# Substitutions in an antibody Fv modelled against a nucleotidyltransferase domain

The target was a nucleotidyltransferase domain-containing protein from the Terrabacteria group, and the sequence used may represent one domain of it.

Target sequence: MDLRQNVIESIRTLAKRNGVCKVILFGSRARGDNSARSDIDFAASGGNVAKFALDVDEETPALLSYDVVDLDRPVRQELIQDIRRDGVVLFEQQKA

Starting Fv: VH: QVQLVQSGAEVKKPGSSVKVSCKASGGIFEFRGLQISWVRQAPGQGLEWMGGIIIIFDITNYAQKFQGRVTITADESTSTAYMELSSLRSEDTAVYYCARLDVGGSLDVWGQGTTVTVSS VL: DIQMTQSPSSVSTSVGDRVTITCRASQDINNYLAWYQQKPGKAPKLLIYDADNLQSGVPSRFSGSGSGTDFTLTISTLQPEDFATYYCQQAEDYPLTFGGGTKVDIK

Predicted structure:
Amino acid sequence: MDLRQNVIESIRTLAKRNGVCKVILFGSRARGDNSARSDIDFAASGGNVAKFALDVDEETPALLSYDVVDLDRPVRQELIQDIRRDGVVLFEQQKA
Amino acid sequence: QVQLVQSGAEVKKPGSSVKVSCKASGGIFEFRGLQISWVRQAPGQGLEWMGGIIIIFDITNYAQKFQGRVTITADESTSTAYMELSSLRSEDTAVYYCARLDVGGSLDVWGQGTTVTVSS
Amino acid sequence: DIQMTQSPSSVSTSVGDRVTITCRASQDINNYLAWYQQKPGKAPKLLIYDADNLQSGVPSRFSGSGSGTDFTLTISTLQPEDFATYYCQQAEDYPLTFGGGTKVDIK
Repeated sequence: MDLRQNVIESIRTLAKRNGVCKVILFGSRARGDNSARSDIDFAASGGNVAKFALDVDEETPALLSYDVVDLDRPVRQELIQDIRRDGVVLFEQQKA
Repeated sequence: QVQLVQSGAEVKKPGSSVKVSCKASGGIFEFRGLQISWVRQAPGQGLEWMGGIIIIFDITNYAQKFQGRVTITADESTSTAYMELSSLRSEDTAVYYCARLDVGGSLDVWGQGTTVTVSS
Repeated sequence: DIQMTQSPSSVSTSVGDRVTITCRASQDINNYLAWYQQKPGKAPKLLIYDADNLQSGVPSRFSGSGSGTDFTLTISTLQPEDFATYYCQQAEDYPLTFGGGTKVDIK
């Protein structure tokens, strides 16, 4: 996993704030085979995932692009397999 | 290619519950990779999505109409998904299908259907 | 919820005819649209996914088109086995929703 600790801490804070139940890092950053400019891919479920995605884009440290996939919306099977293969759970809590 | 085989027909009284099973062919690894939806069809009517599950993450989504009455679960050890509908009414009489959600959010593999009849 | 309005509700037609079925979404669904065929007493069968991609094993006389809110299923030369009910389904958002169906009957 190639992700700075201050980014991880920001993600956990933003997830709690928005009632998000699960956040998974996937893609090249989870594998550690990323380039310096690779996007940072998250998958999330529970709470207000749309607002979480906006907050991540606006408030997380780094000049890189963040993508948040909402697992509460229809997701292509290939993407589920990518997350299954490479995913690292960063945050998990029970539904309120 | 996965095949989905459902439990047999049920006759139920109003107020009771029904639990329909959907067994997937193949091993536990392939089952864990599935997204299963449940769709029903009342006699002479169209198709109605009830909810679904991403099995590996145990993430469920339900149509608001069924929220609170439907529970979708999976048992990896038997490669079987379940849909339980509680507080049955006569208008719940329908054929209930499980289906694999795959490319583009399409339902590409369907079970044979389970007829549930709710009558007094 | 995204409503899918399907038309016509039925069509009487003959073997060899061209059949066109339309489906309209209440909001933009990109190309996340599927078409199904259902015969009496049977489960639906997927024909088209992502608006215009033919599912494996489906005859090439079936085609899909459209994006956004307006979609079309075309059967170029109707065969005897094509008399059935057809449904569209959107996958942009949950709940997944279906059109009301189009019954294709023999004239």

The site centred on a target loop from Leu71 to Arg76 and the helical residues Gln77, Ile80, Gln81, Ile83 and Arg84, with Lys22, Ile24 and Ser45 on nearby strands. Binder residues are marked VH or VL, and unmarked residues belong to the target. Numbering is sequential along each chain and follows no antibody scheme.

All structures and effects on binding were computed, not measured. Each mutant was made from, and compared with, the best design so far, called the reference.

## The VL contacts and their neighbours

Mutant 1 carried VL D50L in CDR-L2, where the aspartate had formed a salt bridge with Arg76. Predicted binding was weaker, and the starting design remained the reference. The leucine found no steady partner on the target, suggesting that the value of this position lay in its negative charge.

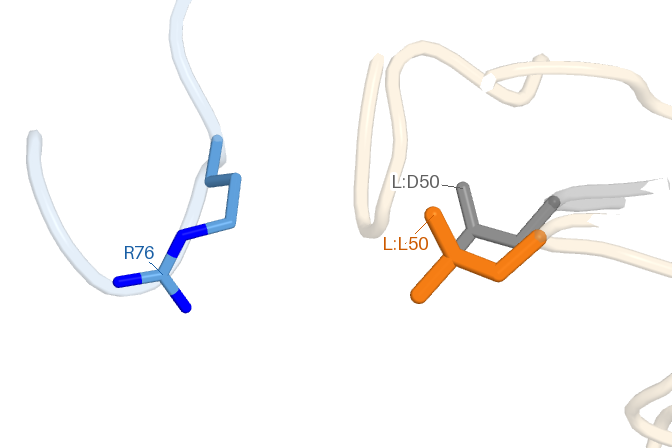
VL D50L beside target Arg76, with the old side chain in gray, the new one in orange and the target in blue. In every panel, a dashed line is a polar contact in that particular model; a bond that most other predictions lack is treated as absent in the text.

In mutant 2, VL Y94G removed a CDR-L3 ring that lay against Asp72, Arg73 and Pro74. The mutant was far inferior by the score and was dropped. The complex could no longer be modelled with confidence, perhaps because the broad tyrosine side chain had helped seat the target loop.

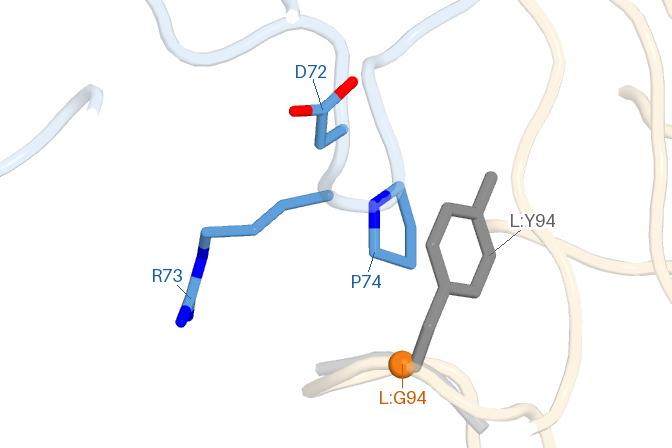
VL Y94G with target Asp72, Arg73 and Pro74.

Mutant 3 combined VH N61S with VL L96A. The asparagine had rested against Asp72, while the leucine only grazed Pro74. Predicted binding was essentially unchanged, and the reference was retained. The serine kept a marginal contact with Asp72 and the alanine had no steady contact, so neither original side chain seemed indispensable.

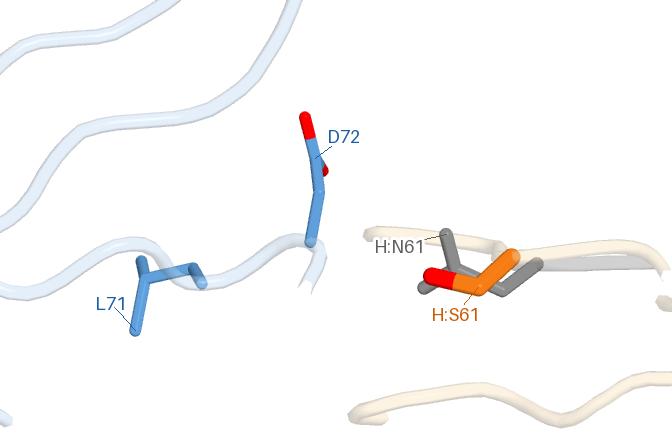
VH N61S near target Leu71 and Asp72.

## CDR-H2 and the surrounding loops

VH I59T and VH V103I were introduced together in mutant 4. VH Ile59 had packed against Ser45 and Leu71, and VH Val103 had just reached Arg76. The pair was expected to hurt binding and was not kept. Both new residues retained those contacts, and VH Ile54 gained one with Leu71, but the VH Gly33 backbone lost its hydrogen bond to Gln81. Polar threonine may have suited Leu71 less well, although neither substitution was tested alone.

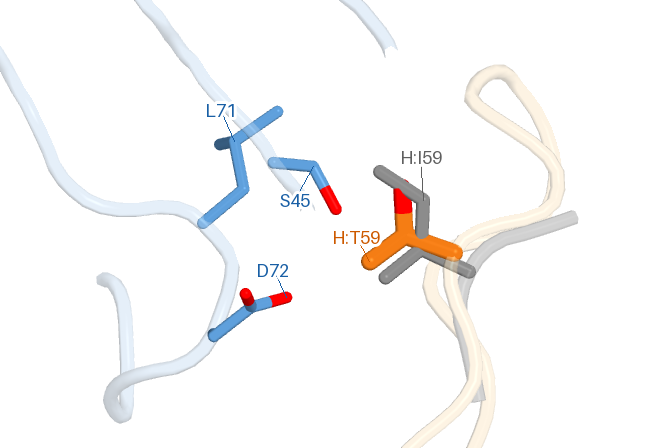
VH I59T with target Ser45, Leu71 and Asp72.

Mutant 5, VH I54V, trimmed one carbon from a side chain in contact with Ile80. It was inferior by the score, leaving the reference in place. Valine still touched Ile80, so the contacts offered no clear explanation, though it may have filled the hydrophobic space less completely.

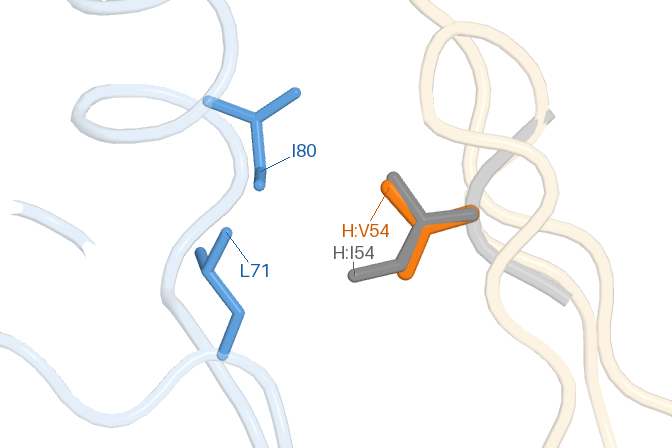
VH I54V beside target Leu71 and Ile80.

In mutant 6, VH N61G removed the side chain that met Asp72. Predicted binding was much weaker, and the substitution was discarded. No reliable binding arrangement emerged. Because serine had been tolerated in mutant 3 with little contact, added backbone flexibility seemed a likelier cause than the loss of packing.

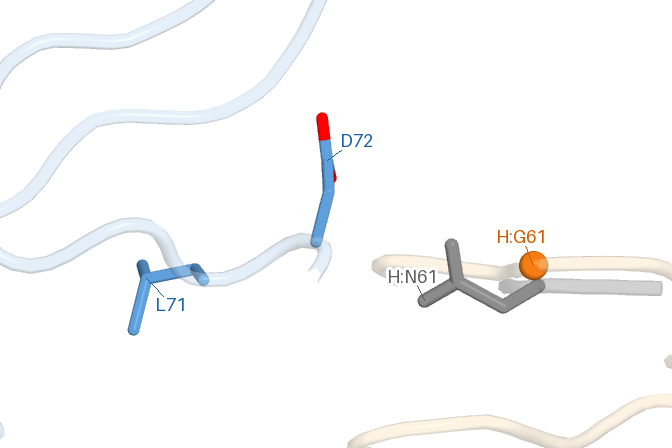
VH N61G near target Leu71 and Asp72.

Mutant 7 placed VH G33N in CDR-H1, where the glycine backbone had hydrogen-bonded to Gln77 and Gln81. This was expected to hurt binding and was not adopted. The asparagine packed against Arg84 and hydrogen-bonded to it, but of the backbone bonds only that to Gln77 survived. A side chain here may have hindered the close approach of the loop to the helix.

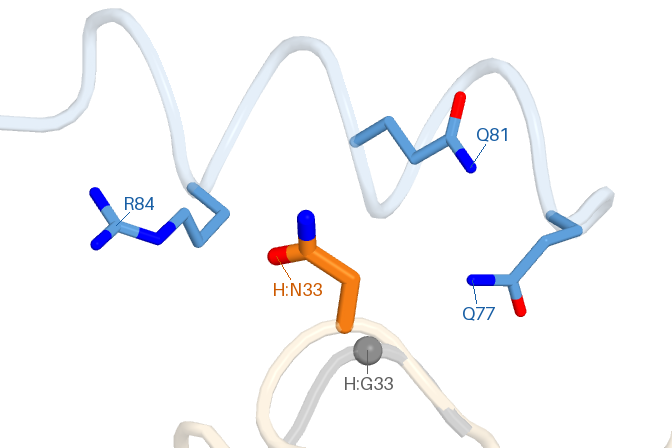
VH G33N with target Gln77, Gln81 and Arg84.

Mutant 8 paired VH I56V, at a residue lying against Arg84, with VL D93F, at one forming a salt bridge with Arg73. Predicted binding was stronger, and this mutant became the reference. The valine still met Arg84, and the phenylalanine packed against Arg73. VH Phe57 also gained a backbone hydrogen bond to Lys22 and contact with Arg84. CDR-H2 may have settled more closely, or the new ring may have suited the flat arginine group; the two effects were not separated.

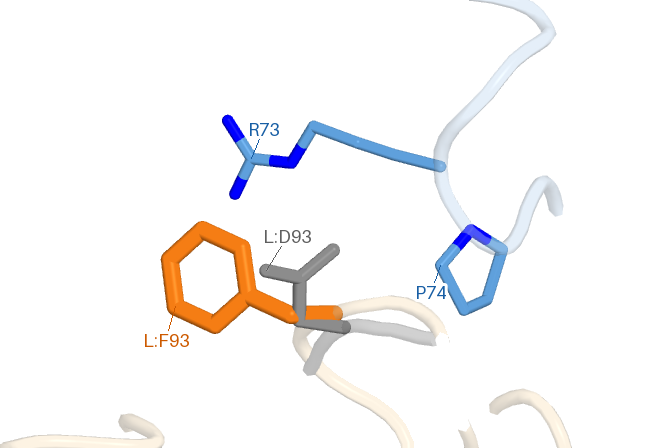
VL D93F beside target Arg73 and Pro74.

VH V56T and VL Y94P made up mutant 9. The valine had contacted Arg84, and the tyrosine had spanned Asp72, Arg73 and Pro74. By the score the result was far inferior, and both substitutions were dropped. The Fv could not be placed confidently on the target. The resemblance to VL Y94G pointed to the missing ring, although the threonine might have contributed.

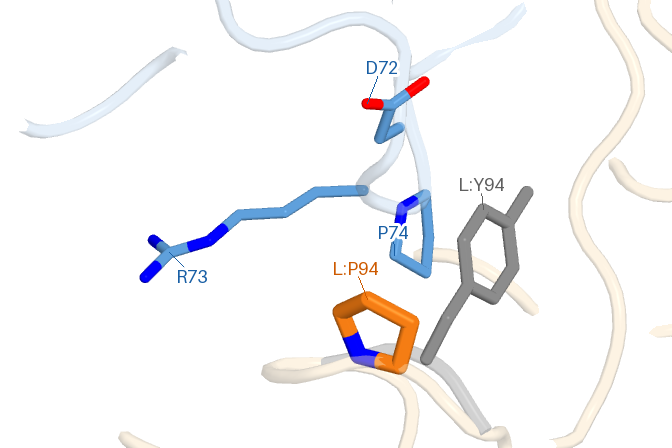
VL Y94P with target Asp72, Arg73 and Pro74.

## CDR-H3 and the other VH loops

Mutant 10 introduced VH G105L at a CDR-H3 position with no steady target contact. It was superior by the score and replaced the reference. The leucine lay across Pro74, Val75 and Arg76, while VH Phe57 picked up contact with Leu71 and VL Tyr32 with Arg76. The added hydrophobic side chain probably filled vacant space beside the target loop.

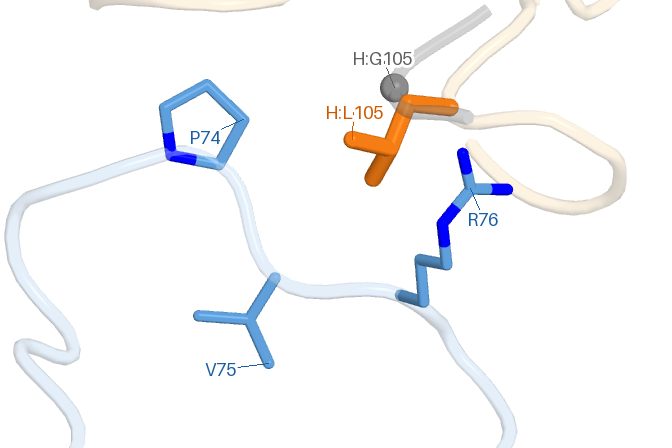
VH G105L with target Pro74, Val75 and Arg76.

In mutant 11, VH L105S replaced that leucine on Pro74, Val75 and Arg76, and VH I59T altered the residue on Ser45 and Leu71. Weaker binding was predicted, so the reference stood. Both new side chains only brushed the target, although VH Asn61 gained a hydrogen bond to the Leu71 backbone. Small polar residues apparently could not replace the hydrophobic packing, but each one's share of the loss was unresolved.

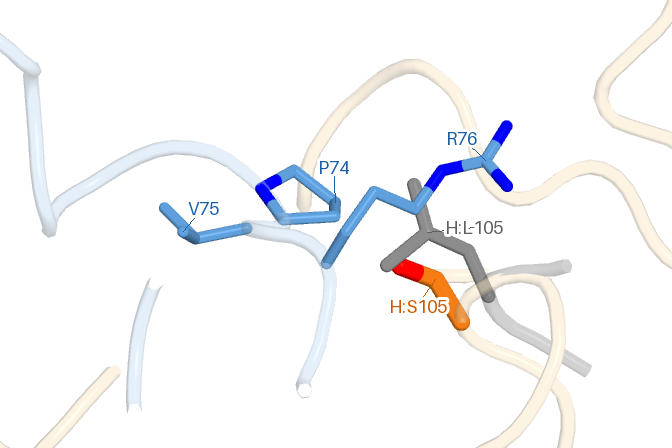
VH L105S with target Pro74, Val75 and Arg76.

Mutant 12 carried VH E30Q and VH G104Q. In the reference, the glutamate packed against Arg84 and formed a salt bridge with it, and the glycine grazed Arg76. The combination was expected to hurt binding greatly and was rejected. VH Gln30 hydrogen-bonded to Arg84, VH Gln104 still scarcely reached Arg76, and contact with Gln77 passed from VH Asp102 to VH Val103. The lost charge, a reshaped CDR-H3 or both could have been responsible.

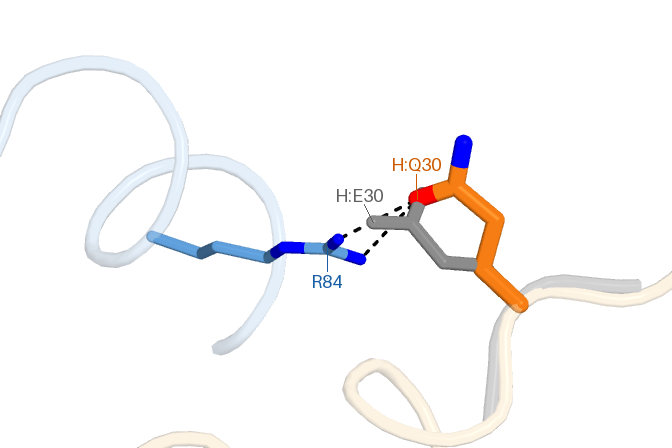
VH E30Q beside target Arg84.

## The VH surface facing Leu71 to Ile80

Mutant 13, VH Q35P, replaced a glutamine that hydrogen-bonded to Gln77 and the Val75 backbone. Predicted binding weakened, and the proline was not retained. It packed against Ile80, and VH Leu34 reached Gln77, but VH Gly33 lost its bond to Gln77 and VH Ile54 its contact with Ile80. The new packing seemingly did not compensate for the disrupted polar network.

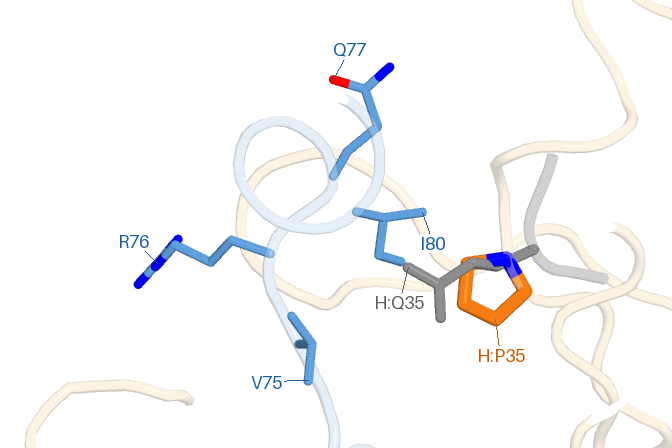
VH Q35P with target Val75, Arg76, Gln77 and Ile80.

VH I54V was joined by VH N61I in mutant 14. VH Ile54 had rested on Ile80, while VH Asn61 by then only skimmed Leu71 and Asp72. The mutant was inferior by the score and was set aside. The valine kept its Ile80 contact and the new isoleucine met Asp72, but the bond from VH Gly33 to Gln81 disappeared. Since VH I54V had been unfavourable alone, VH N61I need not have caused the decline.

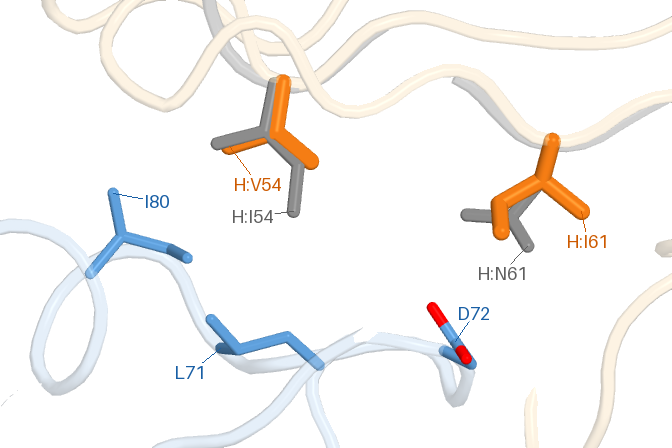
VH I54V and VH N61I with target Leu71, Asp72 and Ile80.

Mutant 15 combined VH Q35H, at the glutamine bonded to Val75 and Gln77, with VH N61M, at the asparagine lightly touching Leu71 and Asp72. Much weaker binding was predicted, and neither was kept. The histidine only grazed Gln77, and the methionine had no lasting contact. As in mutant 13, the loss of the glutamine's hydrogen bonds was a plausible cause, though the methionine may have added to it.

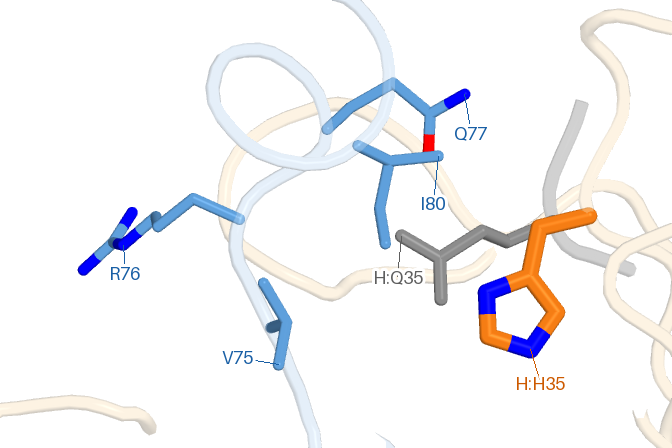
VH Q35H with target Val75, Arg76, Gln77 and Ile80.

## CDR-L3 and Arg73

In mutant 16, VL E92I was accompanied by VL F93D, which restored the starting aspartate. The glutamate had formed a salt bridge with Arg73, and the phenylalanine had packed against the same residue. The pair was expected to help binding, and the mutant became the reference. VL Asp93 took over the salt bridge, VL Ile92 lightly touched Arg73 and Pro74, and VH Phe57 lost contact with Leu71. The charge may have been better placed at VL position 93, but the contacts did not clearly account for the gain.

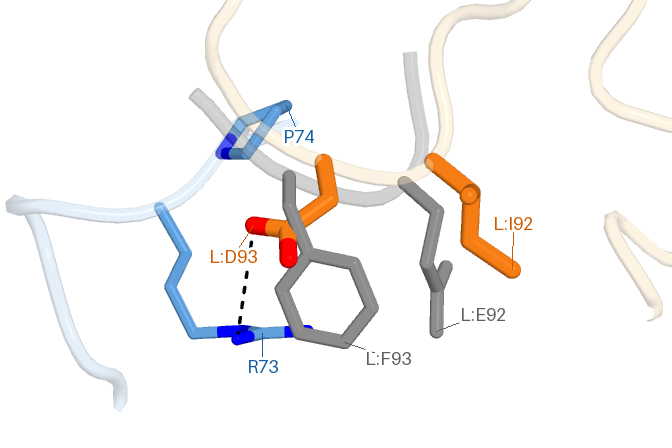
VL F93D and VL E92I beside target Arg73 and Pro74.

Mutant 17 brought together VH D102A and VL Y94G. The aspartate had lain against Gln77, and the tyrosine against Asp72, Arg73 and Pro74. Predicted binding was far weaker, and the reference was unchanged. The alanine hardly reached Gln77, and the glycine made a backbone hydrogen bond to Arg73. VH contacts shifted, with gains at Leu71, Pro74 and Val75 and losses at Ser45 and Arg84. Removal of the tyrosine was again a likely cause, leaving the effect of VH D102A uncertain.

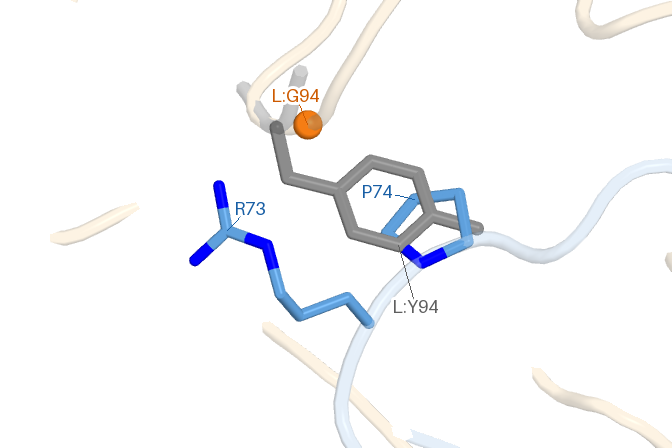
VL Y94G with target Arg73 and Pro74, the old binder overlaid on the new pose.

## The interface as a whole

The best design was mutant 16, which differed from the start by VH I56V, VH G105L and VL E92I. It was far superior to the starting design by the score, and its interface was modelled with confidence.

Final Fv: VH: QVQLVQSGAEVKKPGSSVKVSCKASGGIFEFRGLQISWVRQAPGQGLEWMGGIIIVFDITNYAQKFQGRVTITADESTSTAYMELSSLRSEDTAVYYCARLDVGLSLDVWGQGTTVTVSS VL: DIQMTQSPSSVSTSVGDRVTITCRASQDINNYLAWYQQKPGKAPKLLIYDADNLQSGVPSRFSGSGSGTDFTLTISTLQPEDFATYYCQQAIDYPLTFGGGTKVDIK

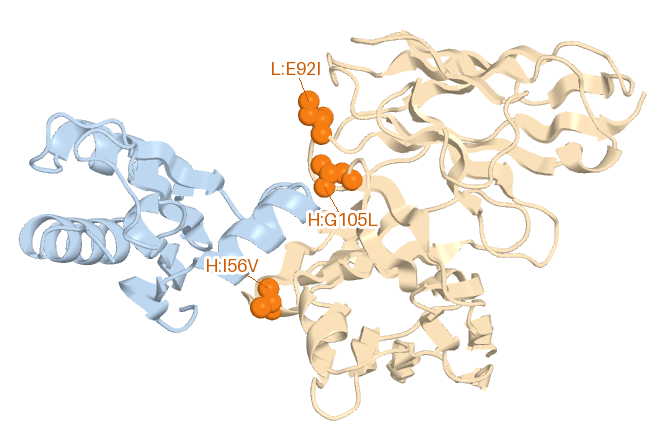
The final complex, with the target in pale blue, the binder in pale orange and side chains that differ from the start as orange spheres.

Along the target loop, the predictions favoured large packing side chains: tyrosine at VL 94 on Asp72 to Pro74, and leucine at VH 105 on Pro74 to Arg76. They also favoured acidic partners for the loop's arginines, with VL Asp50 facing Arg76 and VL Asp93 facing Arg73, where a single acidic residue appeared sufficient.

At the helix, the preferred designs kept glycine at VH 33 and glutamine at VH 35 for hydrogen bonds to Val75, Gln77 and Gln81. A hydrophobic CDR-H2, comprising VH Ile54, VH Val56, VH Phe57 and VH Ile59, covered the surface from Ser45 and Leu71 to Ile80, Ile83 and Arg84. An acidic residue at VH 30 may also have mattered, although it was never tested alone.

The predictions argued against glycine or proline at VL 94, glycine at VH 61, and smaller or more polar residues at VH 54 and probably VH 59 and VH 105. They favoured adding packing where space was free, provided that the hydrogen bonds to the helix stayed intact.